# Changing a minibinder against an Alteromonas GGDEF protein

The target is a GGDEF domain-containing protein from Alteromonas.

Target sequence: MKKALKSDSTSCVALLDVDNFKKINDRYGHLVGDEVLTTLTRTIQKRIRKSDKLCRYGGEEFLIYFSDTDQQSAKRILDELNASLPRRKLWSGTDQKFSVSFSSGLLDVNGETNLDTIIKACDDLLYKAKREGRARVAAFSF

Starting minibinder: MERELYRVRKMFIEGMADGGNKKKIRKAYEKIKRLYERYPDNPRVRKLYENSKEHNEFSERRN

Predicted complex (target, then binder):
């Protein structure tokens, strides 16, 4: 059985954080910041499947559960989402386009590790992604 | 060997979940390294070793 590569638990969790969100609010105001979050939500929802789940985890943090999706595929989706944001549109209430990006921590779900533990581990990975330059995915897999 | 692979991975994840606990991450990394030394040709063991080594190096440099 080659299912060691594919588990019945081949699903991933990603914790996302909008890069420099405080600076966006400070420079452009909370209405523009809210638009950024709404746009990110809609962009993610369009890309993920109905079986996947997205929720707002904090002020500028999002949690994605990728059902039946291996980590390499999840990473590709996250990278595509990040690449698409800088070209979306002129943000309302500003005189110019500006780039928006997010950083992510990504981890496989394991039946032996509860979801709360997985989310907390993703936070450590997210921190690593930010320290290594932002606008990227930090993952842990085997 | 599958049970040990998942056990040491879980230990590493628990270290990350504990605020990036250096001691727990290092301990898990050392166990992963020993597993790799026993099964260097296993692709999953090698991948876990490489990932844990990279993250342990990050963990050691923080603070």
């Amino acid at each position: 059985m080659k299912k060691a590569l594919k588990s019945d638990s081949t699903s991933c969790v990603a914790l996302l954080d909008v890069d420099n969100f405080k600076k966006i609010n400070d420079r452009y105001g909370h209405l523009v910041g809210d638009e950024v979050l709404t746009t990110l939500t809609r962009t993610i929802q369009k890309r993920i499947r109905k079986s996947d789940k997205l929720c707002r985890y904090g002020g500028e943090e999002f949690l994605i559960y990728f059902s039946d999706t291996d980590q390499q595929s999840a990473k590709r989706i996250l990278d595509e989402l990040n690449a698409s944001l800088p070209r979306r549109k002129l943000w309302s209430g500003t005189d110019q386009k500006f780039s928006v990006s997010f950083s992510s921590g990504l981890l496989d779900v394991n039946g032996e590790t509860n979801l709360d533990t997985i989310i907390k581990a993703c936070d450590d990975l997210l921190y690593k992604a930010k320290r290594e330059g932002r606008a990227r995915v930090a993952a842990f897999s085997f | 060997m599958e049970r040990e692979l998942y056990r040491v991975r879980k230990m590493f994840i628990e270290g990350m979940a504990d605020g990036g606990n250096k001691k727990k991450i290092r301990k898990a990394y050392e166990k992963i390294k020993r597993l790799y030394e026993r099964y260097p040709d296993n692709p999953r063991v090698r991948k876990l070793y490489e990932n844990s080594k990279e993250h342990n190096e990050f963990s050691e440099r923080r603070n």

All structures and outcomes here are computed predictions, not measurements.

## Ser52 to Ala

The binder's Ser52 rests against the target's Phe140. Is Ala here a predicted gain, loss or wash?

A wash. Ala keeps the contact, so the hydroxyl seems dispensable. The starting design remains the current lead.

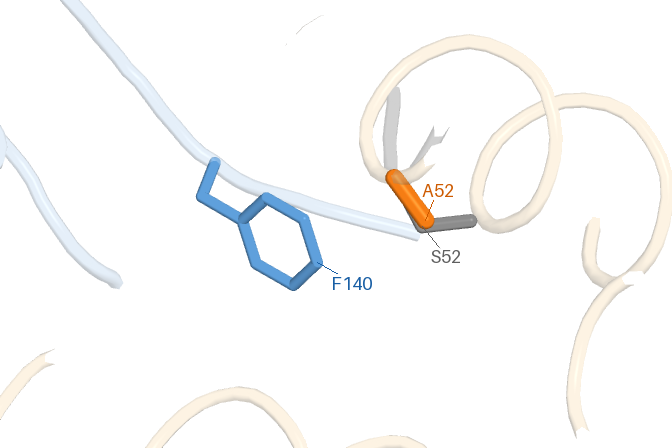
Ser52 to Ala beside Phe140, with the old side chain gray, the new one orange and target residues blue. Throughout, dashed lines are the polar contacts of just the one model drawn; the discussion ignores those that don't recur across predictions.

## Met16 to His

The binder's Met16 touches the target's Ala121, Asp124, Leu125 and Phe140. Does His improve predicted binding?

No, it makes it worse. His hydrogen-bonds to Asp124 but leaves Phe140. A polar ring probably suits this mostly greasy patch poorly.

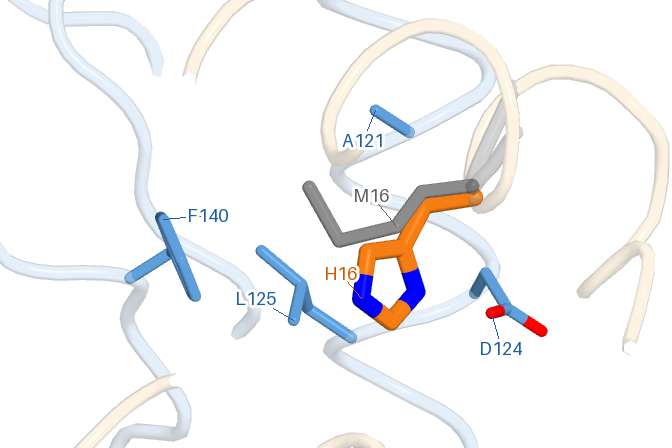
Met16 to His, with target Ala121, Asp124, Leu125 and Phe140.

## Ser52 to Thr

True or false: Thr in place of the binder's Ser52, against target Phe140, would favor predicted binding.

False; it strongly disfavors it. Thr only grazes Phe140. Its branched side chain may fit this helical position badly.

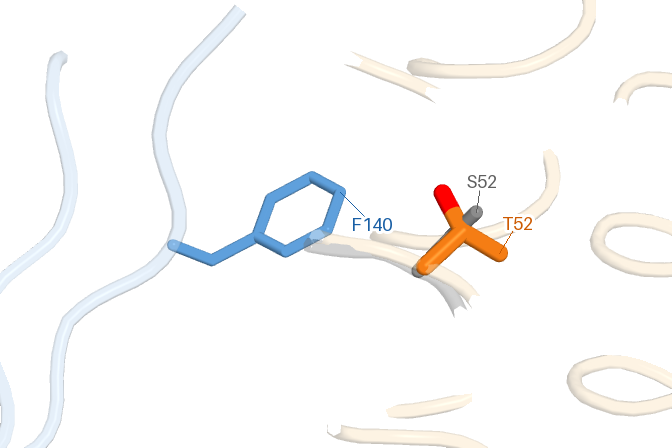
Ser52 to Thr, with target Phe140.

## Met16 to Phe

What does replacing the binder's Met16 with Phe, beside target Ala121, Asp124, Leu125 and Phe140, do to predicted affinity?

It raises it, making this variant the current lead. Phe keeps the three nonpolar partners, and its hydrophobic ring plausibly covers them well. The binder's Gly20 backbone also replaces its His55 in hydrogen-bonding to Asp124.

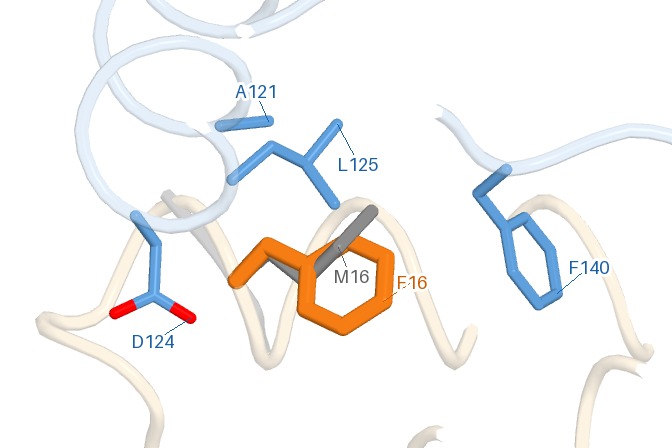
Met16 to Phe, with target Ala121, Asp124, Leu125 and Phe140.

## Arg9 to Tyr

The binder's Arg9 forms a salt bridge and a backbone hydrogen bond with target Asp108, and touches Phe140 and Phe142. Is Tyr a predicted gain, loss or wash?

A gain, and the change is kept. Tyr gives up Asp108 but lies along target Phe140, Ser141 and Phe142. Aromatic packing apparently outweighs the lost charge pair.

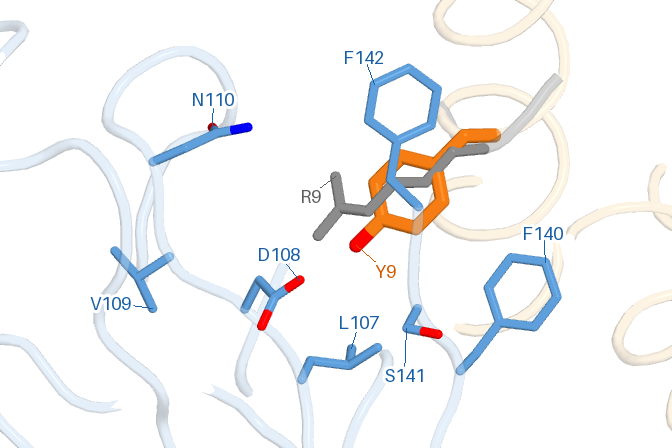
Arg9 to Tyr, with target Asp108, Phe140, Ser141 and Phe142.

## Ser52 to Tyr

In the current lead, Ser52 only brushes the target's Phe140. Does Tyr improve predicted binding?

No, it makes it far worse, and no reliable bound arrangement emerges. With Ala tolerated and Thr not, the likely problem is space.

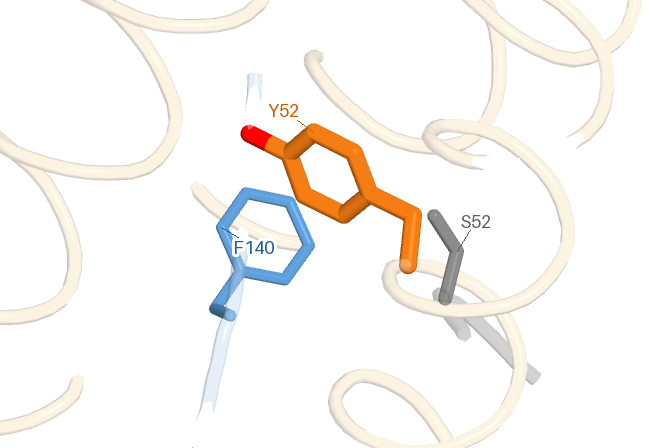
Ser52 to Tyr, with target Phe140.

## Arg62 to Met

The binder's Arg62 forms a salt bridge with target Asp124 and touches Tyr127. True or false: Met would favor predicted binding.

False; it strongly disfavors it. Met still reaches Tyr127 but cannot pair with Asp124, suggesting that this loop residue's charge matters.

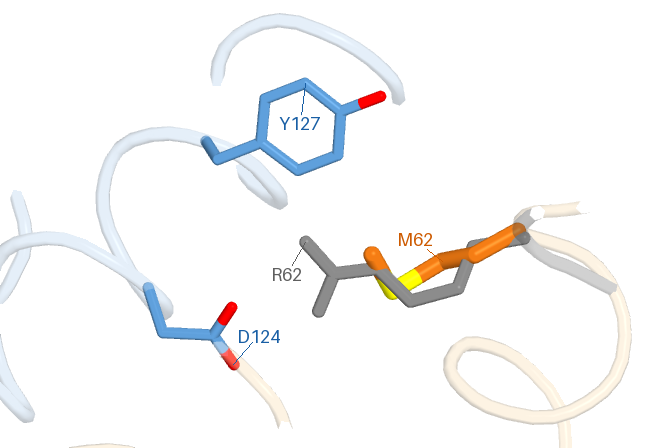
Arg62 to Met, with target Asp124 and Tyr127.

## Phe58 to Asn

The binder's Phe58 lies against target Tyr127, Lys128 and Arg131. What does Asn do to predicted affinity?

It lowers it sharply, leaving the binder's placement uncertain. Small, polar Asn probably cannot replace a ring nestled against Tyr and the long Lys and Arg stems.

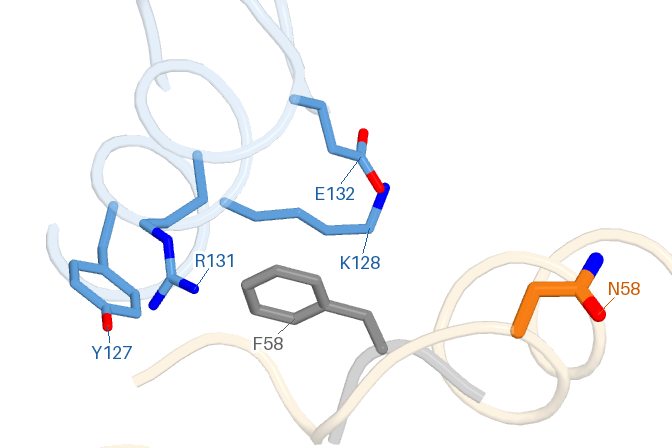
Phe58 to Asn, laid onto the earlier design's pose, with target Tyr127, Lys128 and Arg131.

## Gly20 to Tyr

The binder's Gly20, in a loop, hydrogen-bonds through its backbone to target Asp124. Is Tyr a predicted gain, loss or wash?

A large loss. Tyr reaches target Asp124, Leu125 and Lys128, while the hydrogen bond shifts to the binder's Gly19. Those added contacts don't explain the drop; the loop may need glycine's flexibility.

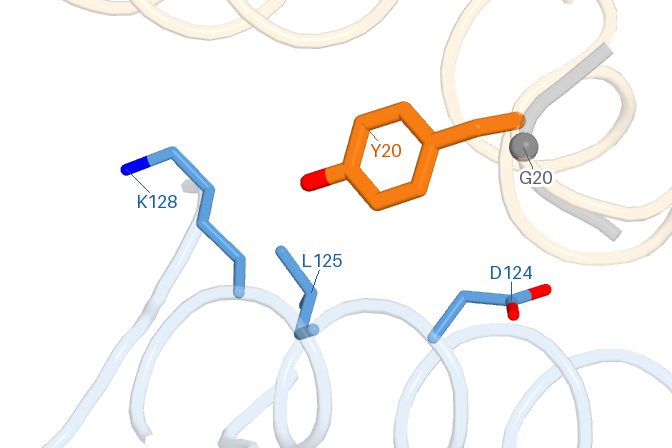
Gly20 to Tyr, with target Asp124, Leu125 and Lys128.

## Lys10 to Gly

The binder's Lys10 makes only glancing contact with target Thr113. Does Gly improve predicted binding?

No, it makes it far worse. Gly has no lasting target contact, but so little was lost that helix stability is a likelier cause: glycine may loosen the binder's first helix.

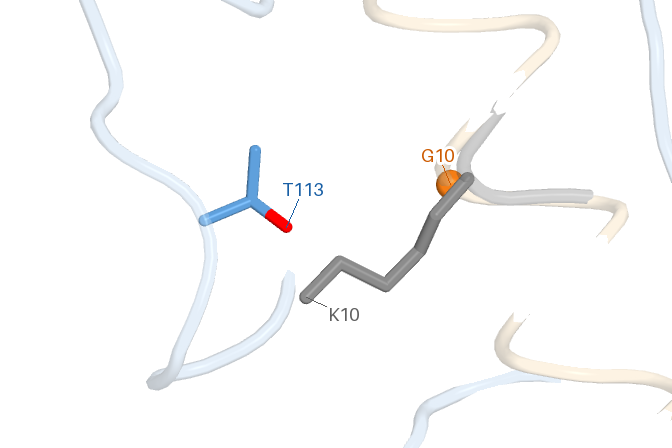
Lys10 to Gly, with target Thr113.

## Phe16 to Met and His55 to Tyr

The binder's Phe16 touches target Ala121, Leu125 and Phe140. Its His55 touches Lys128 and Phe140 and hydrogen-bonds to the Ala139 backbone. True or false: Met16 with Tyr55 would favor predicted binding.

True, and both changes join the current lead. Met keeps Phe's partners. Tyr hydrogen-bonds to target Asp124, at side chain and backbone, and leans on Leu125 and Lys128. That fit may help, but neither change is tested alone in this background.

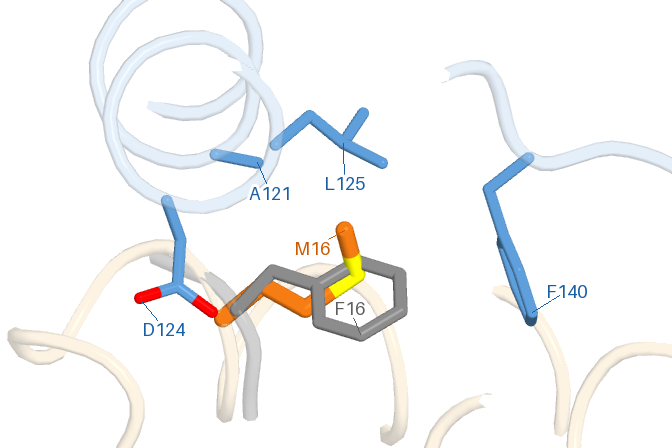
Phe16 to Met, with target Ala121, Asp124, Leu125 and Phe140.

## Glu14 to Gln and Ala17 to Arg

The binder's Glu14 skims target Thr117, while its Ala17 sits against Thr117, Lys120 and Ala121. What do Gln14 and Arg17 together do to predicted affinity?

They lower it sharply. Gln still skims Thr117, whereas Arg loses Ala121 and brings positive charge near Lys120. Repulsion and crowding are plausible, though the changes aren't separated.

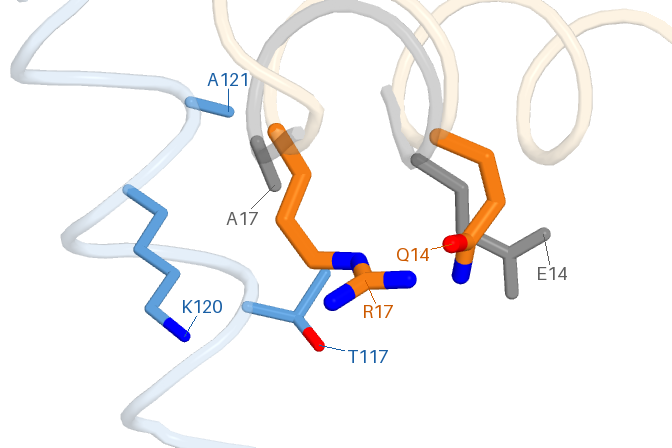
Ala17 to Arg and Glu14 to Gln, with target Thr117, Lys120 and Ala121.

## Met16 to Lys

The binder's restored Met16 touches target Ala121, Leu125 and Phe140. Is Lys a predicted gain, loss or wash?

A large loss. Lys keeps those neighbors and reaches target Asp124, but forms no salt bridge. Burying its charge is probably costly, consistent with the His result.

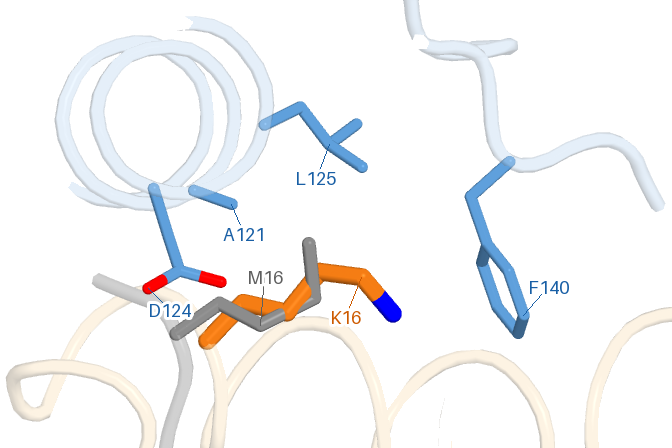
Met16 to Lys, with target Ala121, Asp124, Leu125 and Phe140.

## Leu48 to Phe and Glu54 to Phe

The binder's Leu48 touches target Phe140 and Phe142. Its Glu54 forms a salt bridge with Lys128, close to the like-charged Glu132. Does Phe at both positions improve predicted binding?

No, it makes it worse. Phe48 keeps both partners, but Phe54 has no consistent target contact. Either the lost bridge or extra bulk at 48 could be responsible.

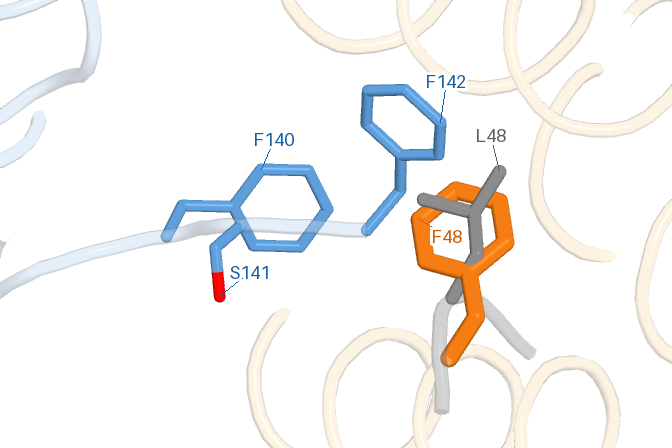
Leu48 to Phe, with target Phe140, Ser141 and Phe142.

## Tyr9 to Lys

The binder's Tyr9 spans target Phe140, Ser141 and Phe142. True or false: Lys would favor predicted binding.

False; it disfavors it. Lys reaches only Phe142, which the binder's Leu5 and Tyr6 no longer touch. It seems to offer neither Tyr's broad face nor Arg's former bridge to target Asp108.

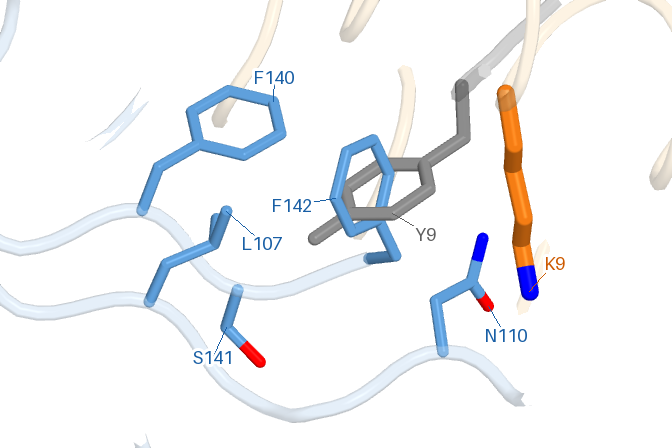
Tyr9 to Lys, with target Phe140, Ser141 and Phe142.

## Gly15 to Ala and Tyr55 to Phe

The binder's Gly15 makes no regular target contact. Its Tyr55 hydrogen-bonds to target Asp124 and touches Leu125 and Lys128. What do Ala15 and Phe55 do to predicted affinity?

They leave it about unchanged, so the current lead stays. Ala adds no contact, and Phe touches all three residues without hydrogen bonds. The ring may matter more than the hydroxyl, unless Ala offsets a loss by steadying the helix.

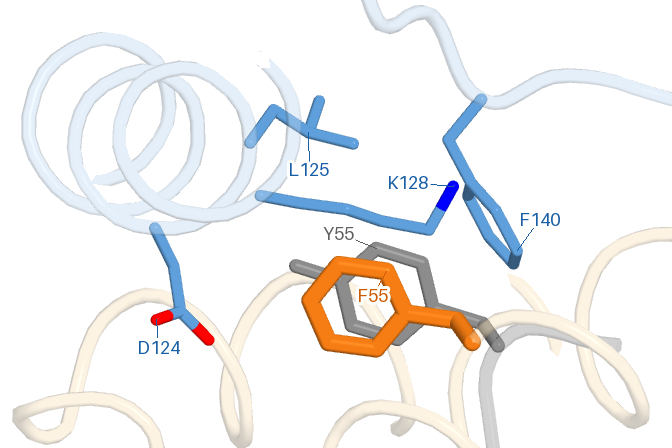
Tyr55 to Phe, with target Asp124, Leu125, Lys128 and Phe140.

## Leu5 to Phe and Tyr6 to Lys

The binder's Leu5 and Tyr6 both touch target Phe142. Are Phe5 and Lys6 together a predicted gain, loss or wash?

A wash, and neither is kept. Phe stays on Phe142, while Lys trades it for a salt bridge with target Glu112. This edge may be tolerant, or the effects may cancel.

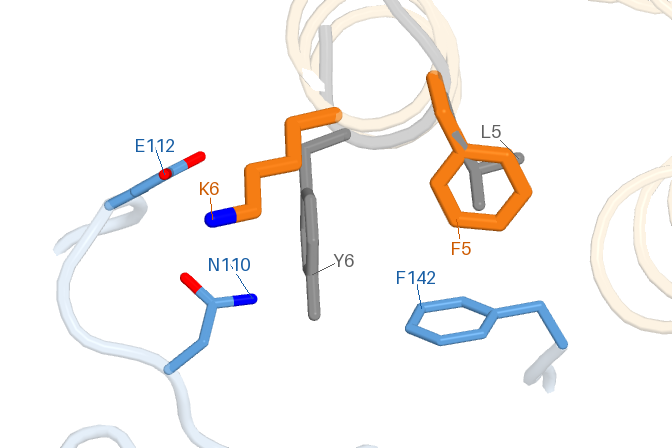
Tyr6 to Lys and Leu5 to Phe, with target Asn110, Glu112 and Phe142.

## Tyr9 to Met

Does replacing the binder's Tyr9, which covers target Phe140, Ser141 and Phe142, with Met improve predicted binding?

No, it makes it far worse. Like Lys, Met reaches only Phe142, and the binder's Leu5 and Tyr6 lose that contact. Being hydrophobic is apparently not enough here.

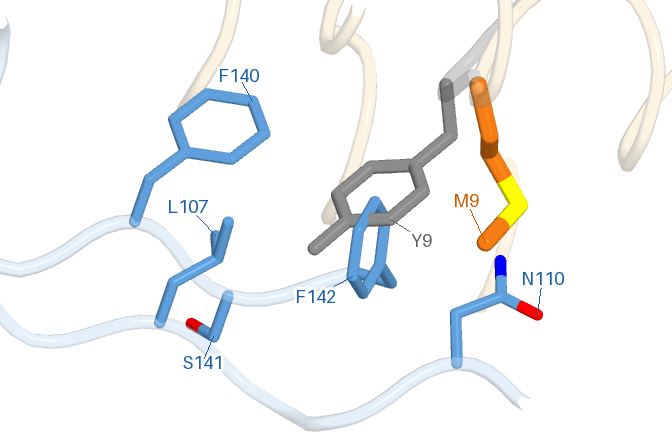
Tyr9 to Met, with target Phe140, Ser141 and Phe142.

## The best design and what the target wants

The best design carries Arg9 to Tyr and His55 to Tyr, with Met16 restored. It is predicted to bind far better than the start, with a confidently modelled interface.

Final sequence: MERELYRVYKMFIEGMADGGNKKKIRKAYEKIKRLYERYPDNPRVRKLYENSKEYNEFSERRN

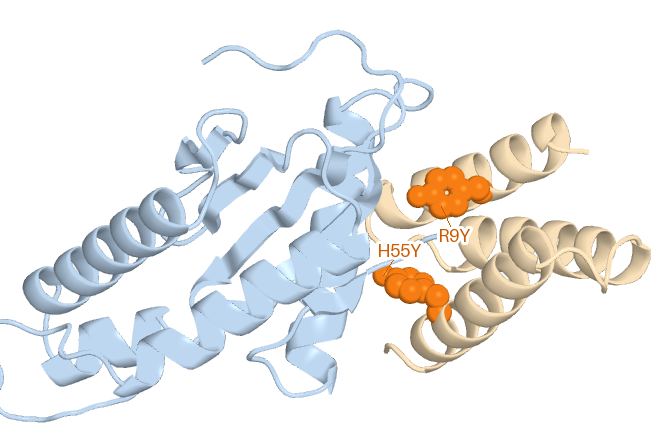
The final complex, with the target pale blue, the binder pale orange and side chains differing from the start as orange spheres.

The predictions favor nonpolar cover for the target's Phe140 and Phe142, supplied by an aromatic ring at binder position 9 alongside Phe12, Ile13 and Leu48. Binder position 52 should stay small, as Ser or Ala.

Along the target helix from Thr117 to Arg131, they favor hydrophobic Met or Phe at binder position 16, Tyr or possibly Phe at 55, and Phe at 58. Binder Arg62 should keep its charge for target Asp124. Evidence for keeping the binder's small Ala17, and its Glu54 opposite target Lys128, is weaker because it comes from paired changes.

They disfavor polar or charged side chains at binder position 16, Lys or Met at 9, bulk at 20 or 52, and glycine at helical position 10. An added hydrogen bond or salt bridge is no guarantee of better predicted binding.